Supplementary note: stepwise mutation of a nanobody against a DUF2642 domain-containing protein

The target is a DUF2642 domain-containing protein from Hymenobacteraceae, and the binder is a nanobody; residues are numbered sequentially along each chain.

Target sequence: MGKRQRRFFQPQIEQEVHQLLGHTIQLVHRQGYMVTGTLQAVQDGVLFVKDGRRHVHPLPLLDVEEIVLDLASDY

Starting nanobody sequence: QVQLVESGGGLVQPGGSLRLSCAASRSLFTFLQVGWYRQAPGKERESVASHVRGFPIKYADSVKGRFTISRDNAKNTVYLQMNSLKPEDTAVYYCTTVDADVDGVSWGQGTQVTVSS

Computed backbone of the complex, before any changes:
Amino acid sequence: MGKRQRRFFQPQIEQEVHQLLGHTIQLVHRQGYMVTGTLQAVQDGVLFVKDGRRHVHPLPLLDVEEIVLDLASDY
Amino acid sequence: QVQLVESGGGLVQPGGSLRLSCAASRSLFTFLQVGWYRQAPGKERESVASHVRGFPIKYADSVKGRFTISRDNAKNTVYLQMNSLKPEDTAVYYCTTVDADVDGVSWGQGTQVTVSS
Repeated sequence: MGKRQRRFFQPQIEQEVHQLLGHTIQLVHRQGYMVTGTLQAVQDGVLFVKDGRRHVHPLPLLDVEEIVLDLASDY
Repeated sequence: QVQLVESGGGLVQPGGSLRLSCAASRSLFTFLQVGWYRQAPGKERESVASHVRGFPIKYADSVKGRFTISRDNAKNTVYLQMNSLKPEDTAVYYCTTVDADVDGVSWGQGTQVTVSS
């Protein structure tokens, strides 16, 4: 299994986030905390990320400093 | 699935008012975001009003002070009060939601608003 991570920073996040819909990602908030989950929706500048406990986190896109995508998503 | 049905559109003179309603097929309690978008002929769909739970309501600059989003949880209905209507407000208006239990964004079928003298 070839695991690869792609890291996205602003302004690349703003430009490419719609391509991440349905993928499991890790997001770093500008306040320093991290959210891991599936990108469920992007609406009006807000990311909606569903974590492993099925809670959905609304995260304003401009507050996200980094997104990490794990391309090896085989289970 | 979330079904959303808009109503209250119609023909109105400039300076008039309309109240759009969006009836939802389930309780609004799980709605993380409710919003109104519009699409004028030949233009891209644009956000008009959006309320993400826990955040301030956002309005498009072109409608600030004239439009108000609200909700009635007992009736499972979202509203858009539109005052001081202008010809440039002419569009199909769509209700939207992001629901905690449903993947993606849900959209209504739209209701036509026509502002013409």

Every structure and every change in binding described here is the output of a structure prediction model, and no binding has been measured.

The first step combines F55Q + V102D + D103L. In the starting design, Phe55 in CDR2 packs against the target's Pro58 and Pro60. In CDR3, the backbone of Val102 hydrogen-bonds to the target's Gln40, and Asp103 forms a salt bridge with its Lys50. The triple mutant is predicted to bind far more weakly, so the starting design remains the running best. The model finds no reliable placement for the mutant, which leaves its new contacts unknown. Leu103 has no charge to offer Lys50 and Gln55 is less greasy than Phe, so either change may contribute; the step cannot separate them.

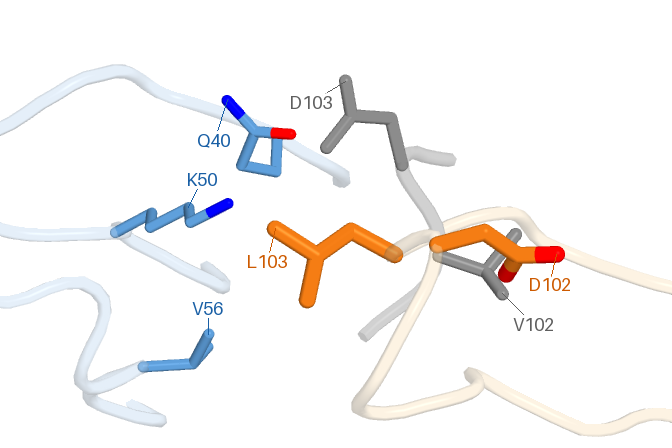
Close-up of V102D and D103L near the target's Gln40, Lys50 and Val56, with the old side chains in gray, the new ones in orange and the target's residues in blue. Only one of the repeated predictions is pictured each time, with dashes for its possible hydrogen bonds; a bond that most other predictions lack is treated as absent in the text.

The second step is K58M + G104A. Lys58, in CDR2, only grazes the target's Asp44, while Gly104, in CDR3, joins its backbone to that of the target's Gln40 through a hydrogen bond. With both mutations, the nanobody is predicted to bind far more weakly, and the running best is unchanged. Its position on the target is no longer predicted with confidence. Methionine removes a positive charge near an acidic residue, and alanine adds bulk where glycine had none; either could plausibly hurt.

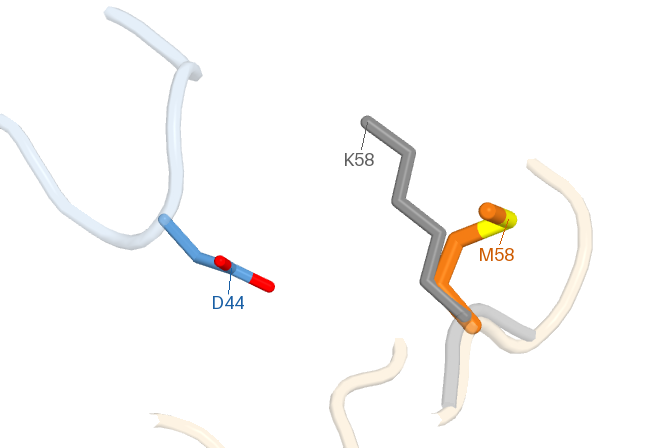
Close-up of K58M beside the target's Asp44, with the variant laid onto the earlier design's pose.

In the third step, Q33L is made alone. Gln33 sits in CDR1 and packs on the target's Phe48. The model sees essentially no change in predicted binding, and the running best keeps Gln33. Leu33 still covers Phe48 and now also reaches the target's Gln43, which the binder's Trp107 touches as well. The added contacts are real in the model but bring no predicted gain, and the contact pattern does not say why.

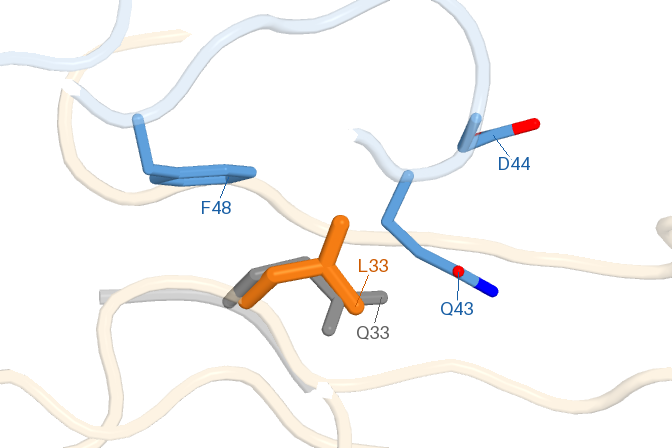
Close-up of Q33L with the target's Gln43, Asp44 and Phe48.

The fourth step returns to CDR2 with F55R, again a single mutation. Phe55 lies against the target's Pro58 and Pro60. The arginine variant is predicted to bind more weakly, and the running best stays as it is. Arg55 keeps its packing on Pro60 but loses Pro58. A likely reason is that a flexible, charged side chain covers this greasy proline surface less well than an aromatic ring does.

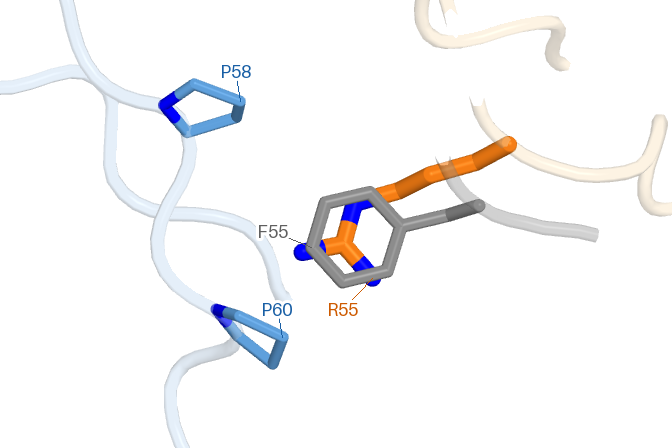
Close-up of F55R with the target's Pro58 and Pro60.

The fifth step joins Q33T + R53M + V98M. Gln33 packs on the target's Phe48, Arg53 in CDR2 has no lasting contact with the target, and Val98 in CDR3 packs on the target's Ala41 and Phe48. Together the three mutations give a nanobody that is predicted to bind far more weakly, so none is kept. No trustworthy pose emerges. Thr33 is smaller than glutamine and Met98 larger than valine, so the fit around Phe48 may suffer, though the blame cannot be divided.

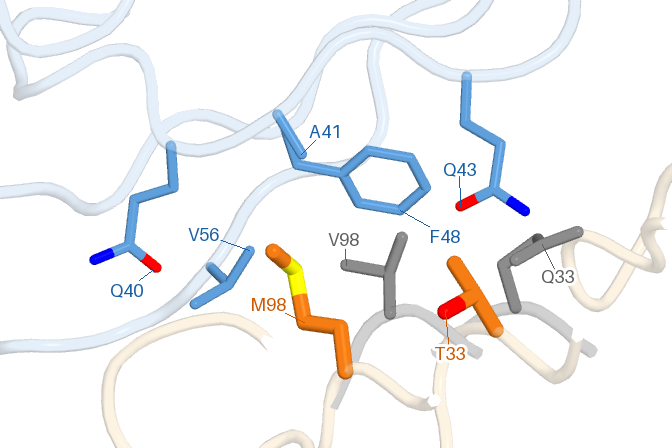
Close-up of Q33T and V98M around the target's Gln40, Ala41, Gln43, Phe48 and Val56.

The sixth step pairs S50H + F55W, both in CDR2. Ser50 hydrogen-bonds to the target's Asp44 and packs on it; Phe55 rests on Pro58 and Pro60. The pair is predicted to bind far more weakly, and the running best still carries Ser50 and Phe55. The model cannot place this variant dependably. Histidine is much bulkier than serine, which may disturb the contact with Asp44, but the pair alone does not show which mutation is responsible.

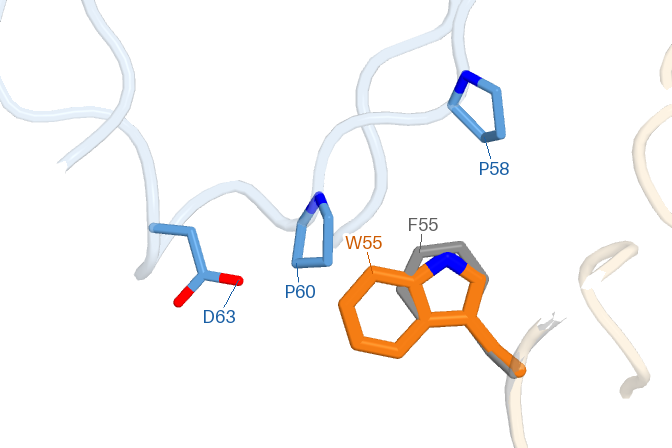
Close-up of F55W near the target's Pro58, Pro60 and Asp63, with the variant laid onto the earlier design's pose.

The seventh step is the single mutation F55D, at the same residue that packs on the target's Pro58 and Pro60. This variant is predicted to bind far more weakly, and Phe55 is retained. The predicted complex loses its definition, so no replacement contacts can be read. Aspartate is short and negatively charged, and it probably cannot supply the greasy cover that the two prolines receive from phenylalanine.

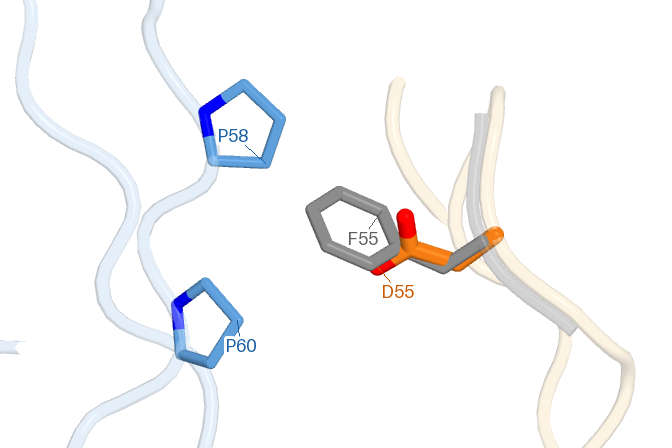
Close-up of F55D with the target's Pro58 and Pro60, with the variant laid onto the earlier design's pose.

The eighth step brings together S50T + D103K. Ser50 hydrogen-bonds to and packs on the target's Asp44, and Asp103 pairs its negative charge with the target's Lys50. The double mutant is predicted to bind far more weakly; the running best does not change. Its binding mode is left unresolved. Lys103 would set a positive charge near Lys50 in place of an attractive one, a probable source of trouble, although S50T may also play a part.

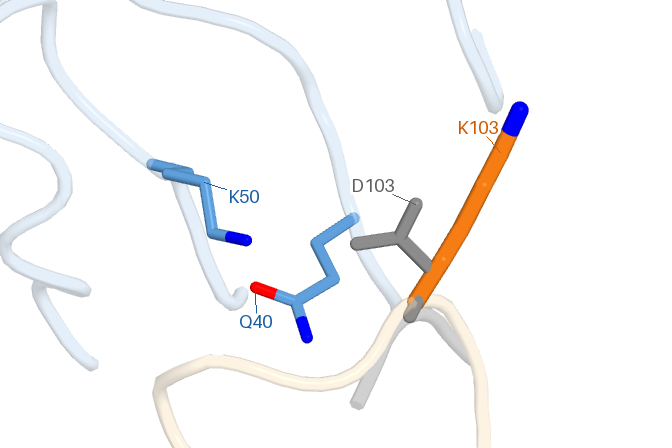
Close-up of D103K with the target's Gln40 and Lys50, with the variant laid onto the earlier design's pose.

The ninth step is V52I + D99Q + V105I. Val52 in CDR2 packs on the target's Phe48. In CDR3, the backbone of Asp99 hydrogen-bonds to Gln40, and Val105 packs on Gln43. The combination is predicted to bind more weakly, and the running best stands. The new contacts cannot be trusted, because the pose is uncertain. Both isoleucines are slightly larger than the valines they replace, so crowding is possible, but nothing here isolates it.

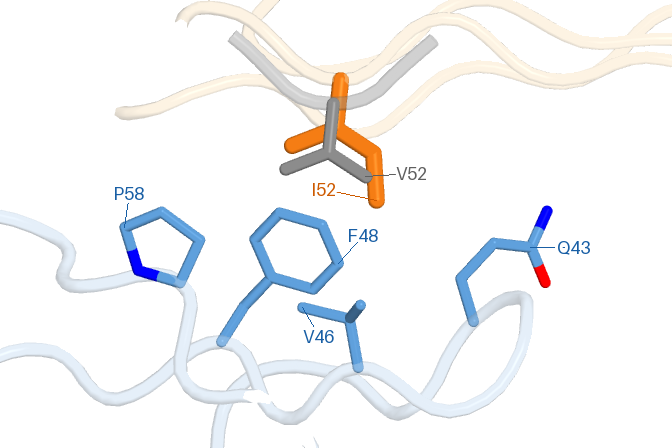
Close-up of V52I with the target's Gln43, Val46, Phe48 and Pro58.

The tenth step makes three mutations in CDR3, D99Y + A100I + G104W. The backbones of Asp99 and Gly104 each hydrogen-bond to the target's Gln40, while Ala100 lies only lightly against Gln40, Lys50 and Val56. The triple mutant is predicted to bind far more weakly, and all three original residues stay. The model offers no dependable arrangement for it. All three new side chains are larger, and the likeliest explanation is that this closely placed loop has little room for them.

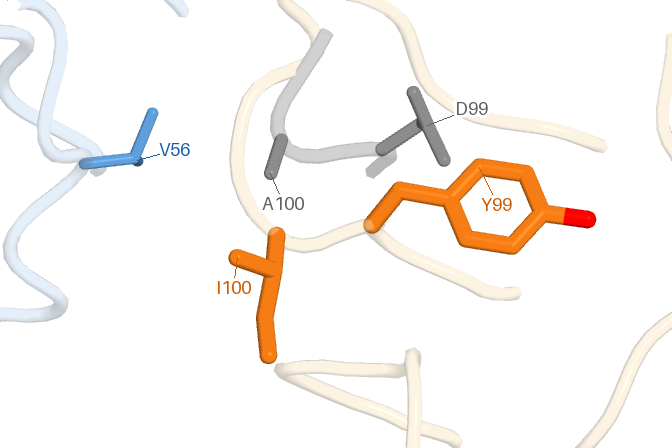
Close-up of D99Y and A100I with the target's Val56.

The eleventh step is L32I + R53N + G104A. Leu32 in CDR1 packs on the target's Phe48 and Val56, Arg53 makes no steady contact, and Gly104 bonds through its backbone to Gln40. Again the nanobody is predicted to bind far more weakly, leaving the running best untouched. No clear pose is available to explain it. Isoleucine is as greasy as leucine, so the added side chain at position 104 is a reasonable suspect, but not a proven one.

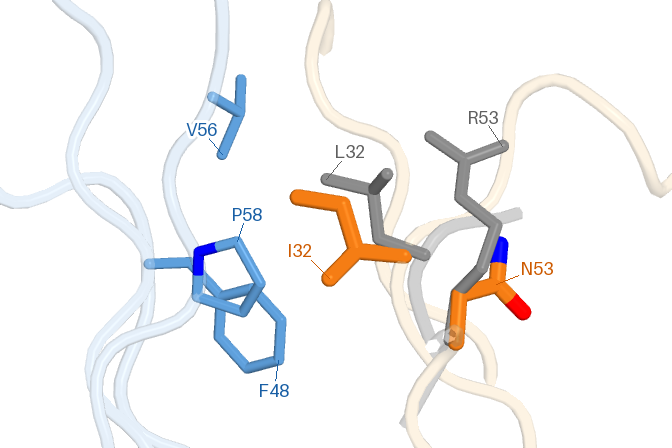
Close-up of L32I and R53N with the target's Phe48, Val56 and Pro58, with the variant laid onto the earlier design's pose.

The twelfth step is V52F + G104A. Val52 packs on the target's Phe48, and the backbone of Gly104 hydrogen-bonds to that of Gln40. The pair is predicted to bind far more weakly, so Val52 and Gly104 remain. Here too the model fails to settle the complex. Phenylalanine is considerably larger than valine and may not fit the same space, but G104A is present as well and the two effects cannot be told apart.

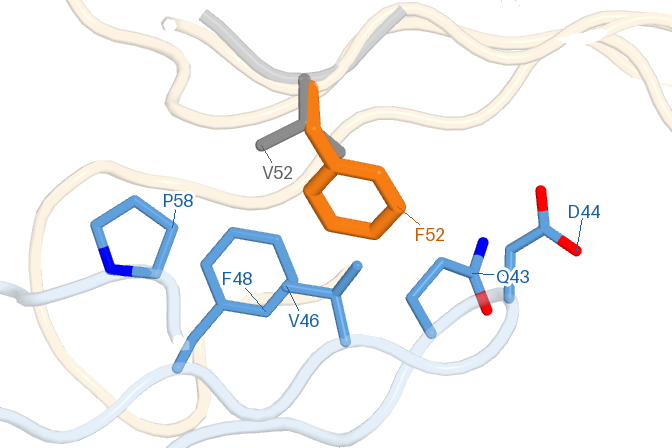
Close-up of V52F with the target's Gln43, Asp44, Val46, Phe48 and Pro58, with the variant laid onto the earlier design's pose.

The thirteenth step tests D103T alone. Asp103 holds a salt bridge with the target's Lys50. Predicted binding is about the same as before, and the running best keeps Asp103. Thr103 makes only slight contact with the target's Gly22, Leu39 and Gln40. Meanwhile the binder's Asp101 forms a salt bridge with Lys50, and the backbone of Ala100 hydrogen-bonds to Gln40 and Lys50. The neighboring acid probably compensates for the lost charge.

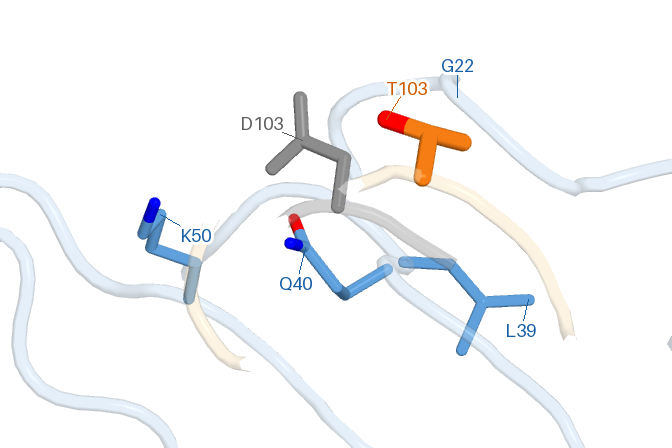
Close-up of D103T with the target's Gly22, Leu39, Gln40 and Lys50.

The fourteenth step is Q33F + A100E. Gln33 packs on the target's Phe48, and Ala100 has only light contact with Gln40, Lys50 and Val56. This pair is predicted to bind more tightly and becomes the running best, so Phe33 and Glu100 are carried forward. Phe33 packs on Gln43, Asp44 and Phe48, while Glu100 just reaches Arg54 and Val56. The backbone of Gly104 still bonds to Gln40, and Val105 adds Ala41, but the binder's Tyr37 loses its contacts with Gln43. The broad aromatic ring of Phe33 may explain part of the gain; the share due to Glu100 is unknown.

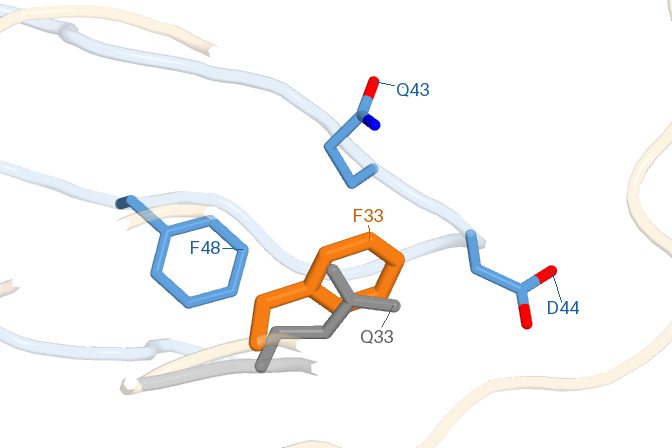
Close-up of Q33F with the target's Gln43, Asp44 and Phe48.

The fifteenth step adds K58H + G104Y + V105F to the new running best. There, the side chain of Lys58 hydrogen-bonds to the backbone of the target's Asp44, the backbone of Gly104 bonds to Gln40, and Val105 packs on Ala41 and Gln43. The triple mutant is predicted to bind far more weakly and is not carried forward. Its pose is too uncertain to interpret. Two large aromatic rings side by side in CDR3 may crowd the target, while histidine also gives up lysine's full positive charge.

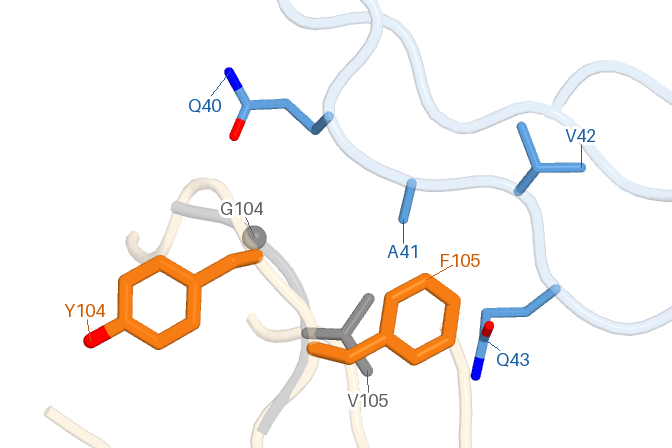
Close-up of G104Y and V105F with the target's Gln40, Ala41, Val42 and Gln43, with the variant laid onto the earlier design's pose.

The sixteenth step is F55W, now made alone and beside Phe33 and Glu100. Phe55 packs on the target's Pro58 and Pro60. The variant is predicted to bind more tightly and is the new running best, with Trp55 carried forward. Trp55 keeps both prolines and adds Val46 and Leu59; the binder's Ser47 also packs on Asp44. The larger aromatic surface is the likely reason. The failure of the sixth step may therefore lie with S50H, although the background was different then.

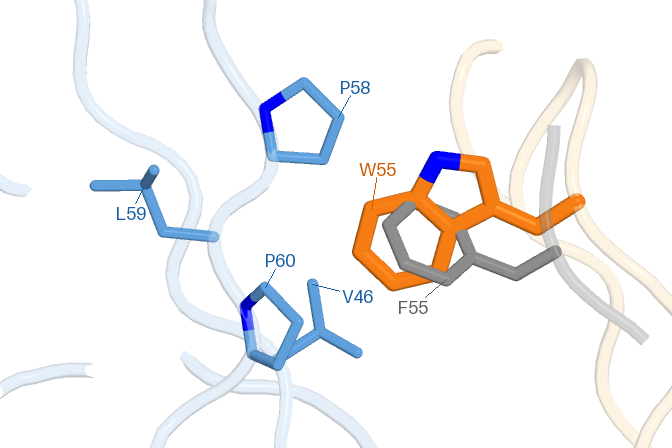
Close-up of F55W with the target's Val46, Pro58, Leu59 and Pro60.

The seventeenth step is K58R + V98T. Lys58 packs on the target's Asp44, forms a salt bridge with it and hydrogen-bonds to its backbone; Val98 packs on Ala41 and Phe48. The pair is predicted to bind far more weakly, and the running best retains Lys58 and Val98. The nanobody also adopts a different pose. Arg58 keeps the salt bridge and touches Gln43, whereas Thr98 turns to Gln40, hydrogen-bonding to its backbone. Losing valine's greasy contacts may matter, but the shifted pose clouds any assignment.

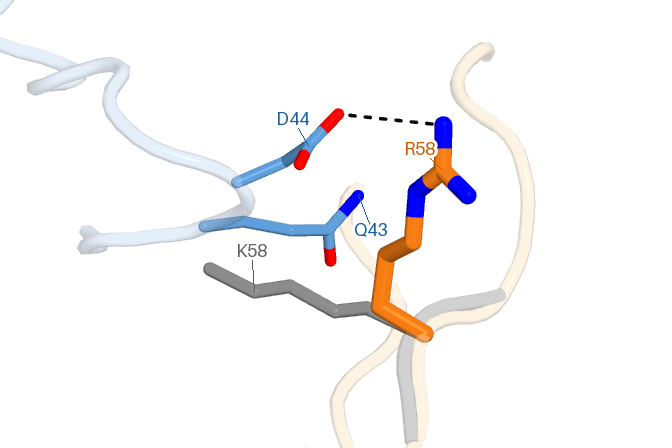
Close-up of K58R with the target's Gln43 and Asp44, with the old binder laid onto the new pose.

The eighteenth step is F29D + L32V + V105P. Phe29 in CDR1 has no steady contact with the target, Leu32 packs on Phe48 and Val56, and Val105 packs on Ala41 and Gln43. The triple mutant is predicted to bind more tightly, and all three mutations enter the running best. Asp29 remains without a steady contact, Val32 keeps both of its partners, and Pro105 keeps only Ala41. Tyr37 regains its hydrogen bond and packing with Gln43, and the backbone of Glu100 bonds to Lys50. Some packing by Phe33, Trp55 and Val98 is lost. These mixed changes do not clearly explain the gain or identify its source.

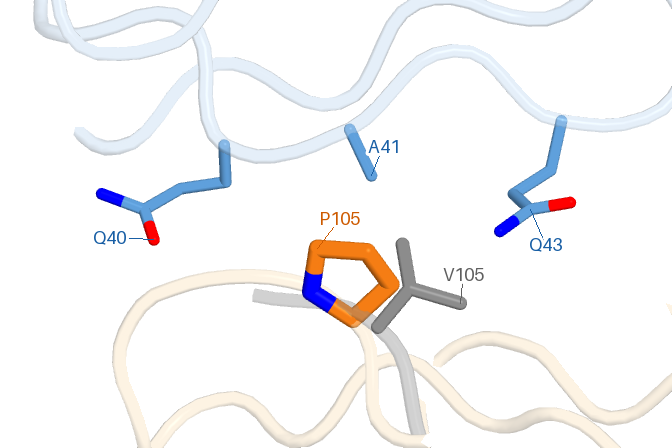
Close-up of V105P with the target's Gln40, Ala41 and Gln43.

The nineteenth step is F33R + G104R. Phe33 packs on the target's Gln43 and Phe48, and the backbone of Gly104 hydrogen-bonds to Gln40. The double mutant is predicted to bind far more weakly, and the running best is kept. The model gives no firm placement for either arginine. Replacing an aromatic ring with a charged chain over Phe48, and glycine with a long side chain beside Gln40, are both plausible causes.

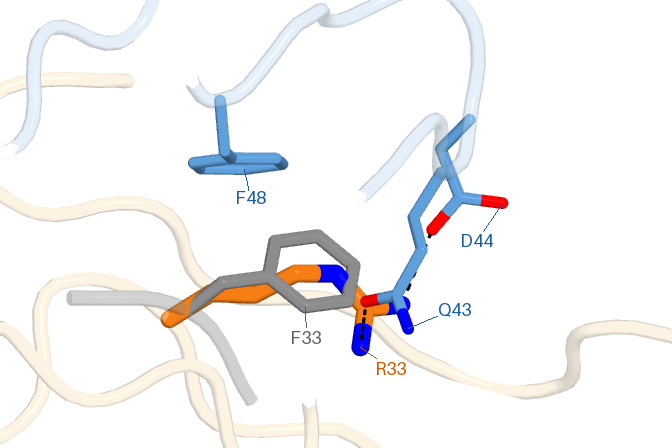
Close-up of F33R with the target's Gln43, Asp44 and Phe48.

The overall best design is therefore the one reached at the eighteenth step. It differs from the start by F29D + L32V + Q33F + F55W + A100E + V105P and is predicted to bind far more tightly than the starting nanobody.

Final nanobody sequence: QVQLVESGGGLVQPGGSLRLSCAASRSLDTFVFVGWYRQAPGKERESVASHVRGWPIKYADSVKGRFTISRDNAKNTVYLQMNSLKPEDTAVYYCTTVDEDVDGPSWGQGTQVTVSS

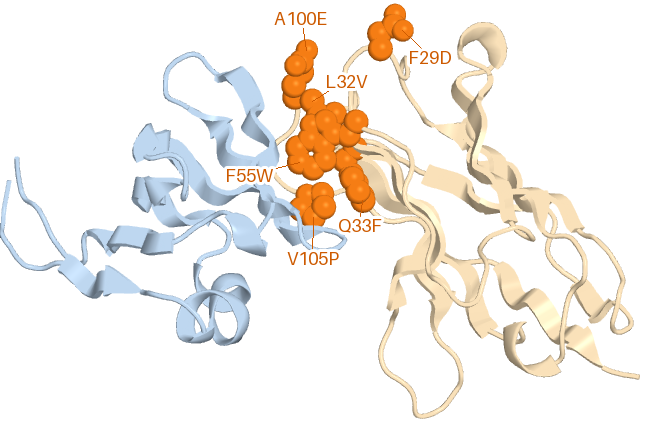
The whole final complex, with the target in pale blue, the binder in pale orange and the side chains that differ from the start shown as orange spheres.

Taken together, the predictions favor a binder that lays greasy and aromatic side chains over the target's Val46, Phe48, Val56, Pro58 and Pro60, with polar and charged groups around them. Position 55 gives the clearest lesson: tryptophan is favored over phenylalanine, while arginine and aspartate alone are both unfavorable. At position 33, leucine matches glutamine, and phenylalanine appears in a favored pair, so an aromatic residue over Phe48 is a sound choice, if not an isolated one. Valine at 32, 52 and 98 suits the same greasy patch; the larger or more polar replacements tried at 52 and 98 all appear in weaker combinations.

Near the target's Asp44, the final design uses Ser50 and the positive charge of Lys58, and no replacement tried at either position is favored, though none was tested alone. Lys50 calls for a nearby acid. Asp103 fills that role, but threonine is tolerated there when Asp101 can take over, while lysine appears only in a much weaker pair. Gly104 is best left alone: alanine, tryptophan, tyrosine and arginine all occur in far weaker combinations, which hints at little room beside Gln40 without proving it. Position 105 accepts proline in a favored combination, whereas isoleucine and phenylalanine appear only in unfavorable ones. The main things to avoid are charge over the proline surface and added bulk in the tightly placed part of CDR3.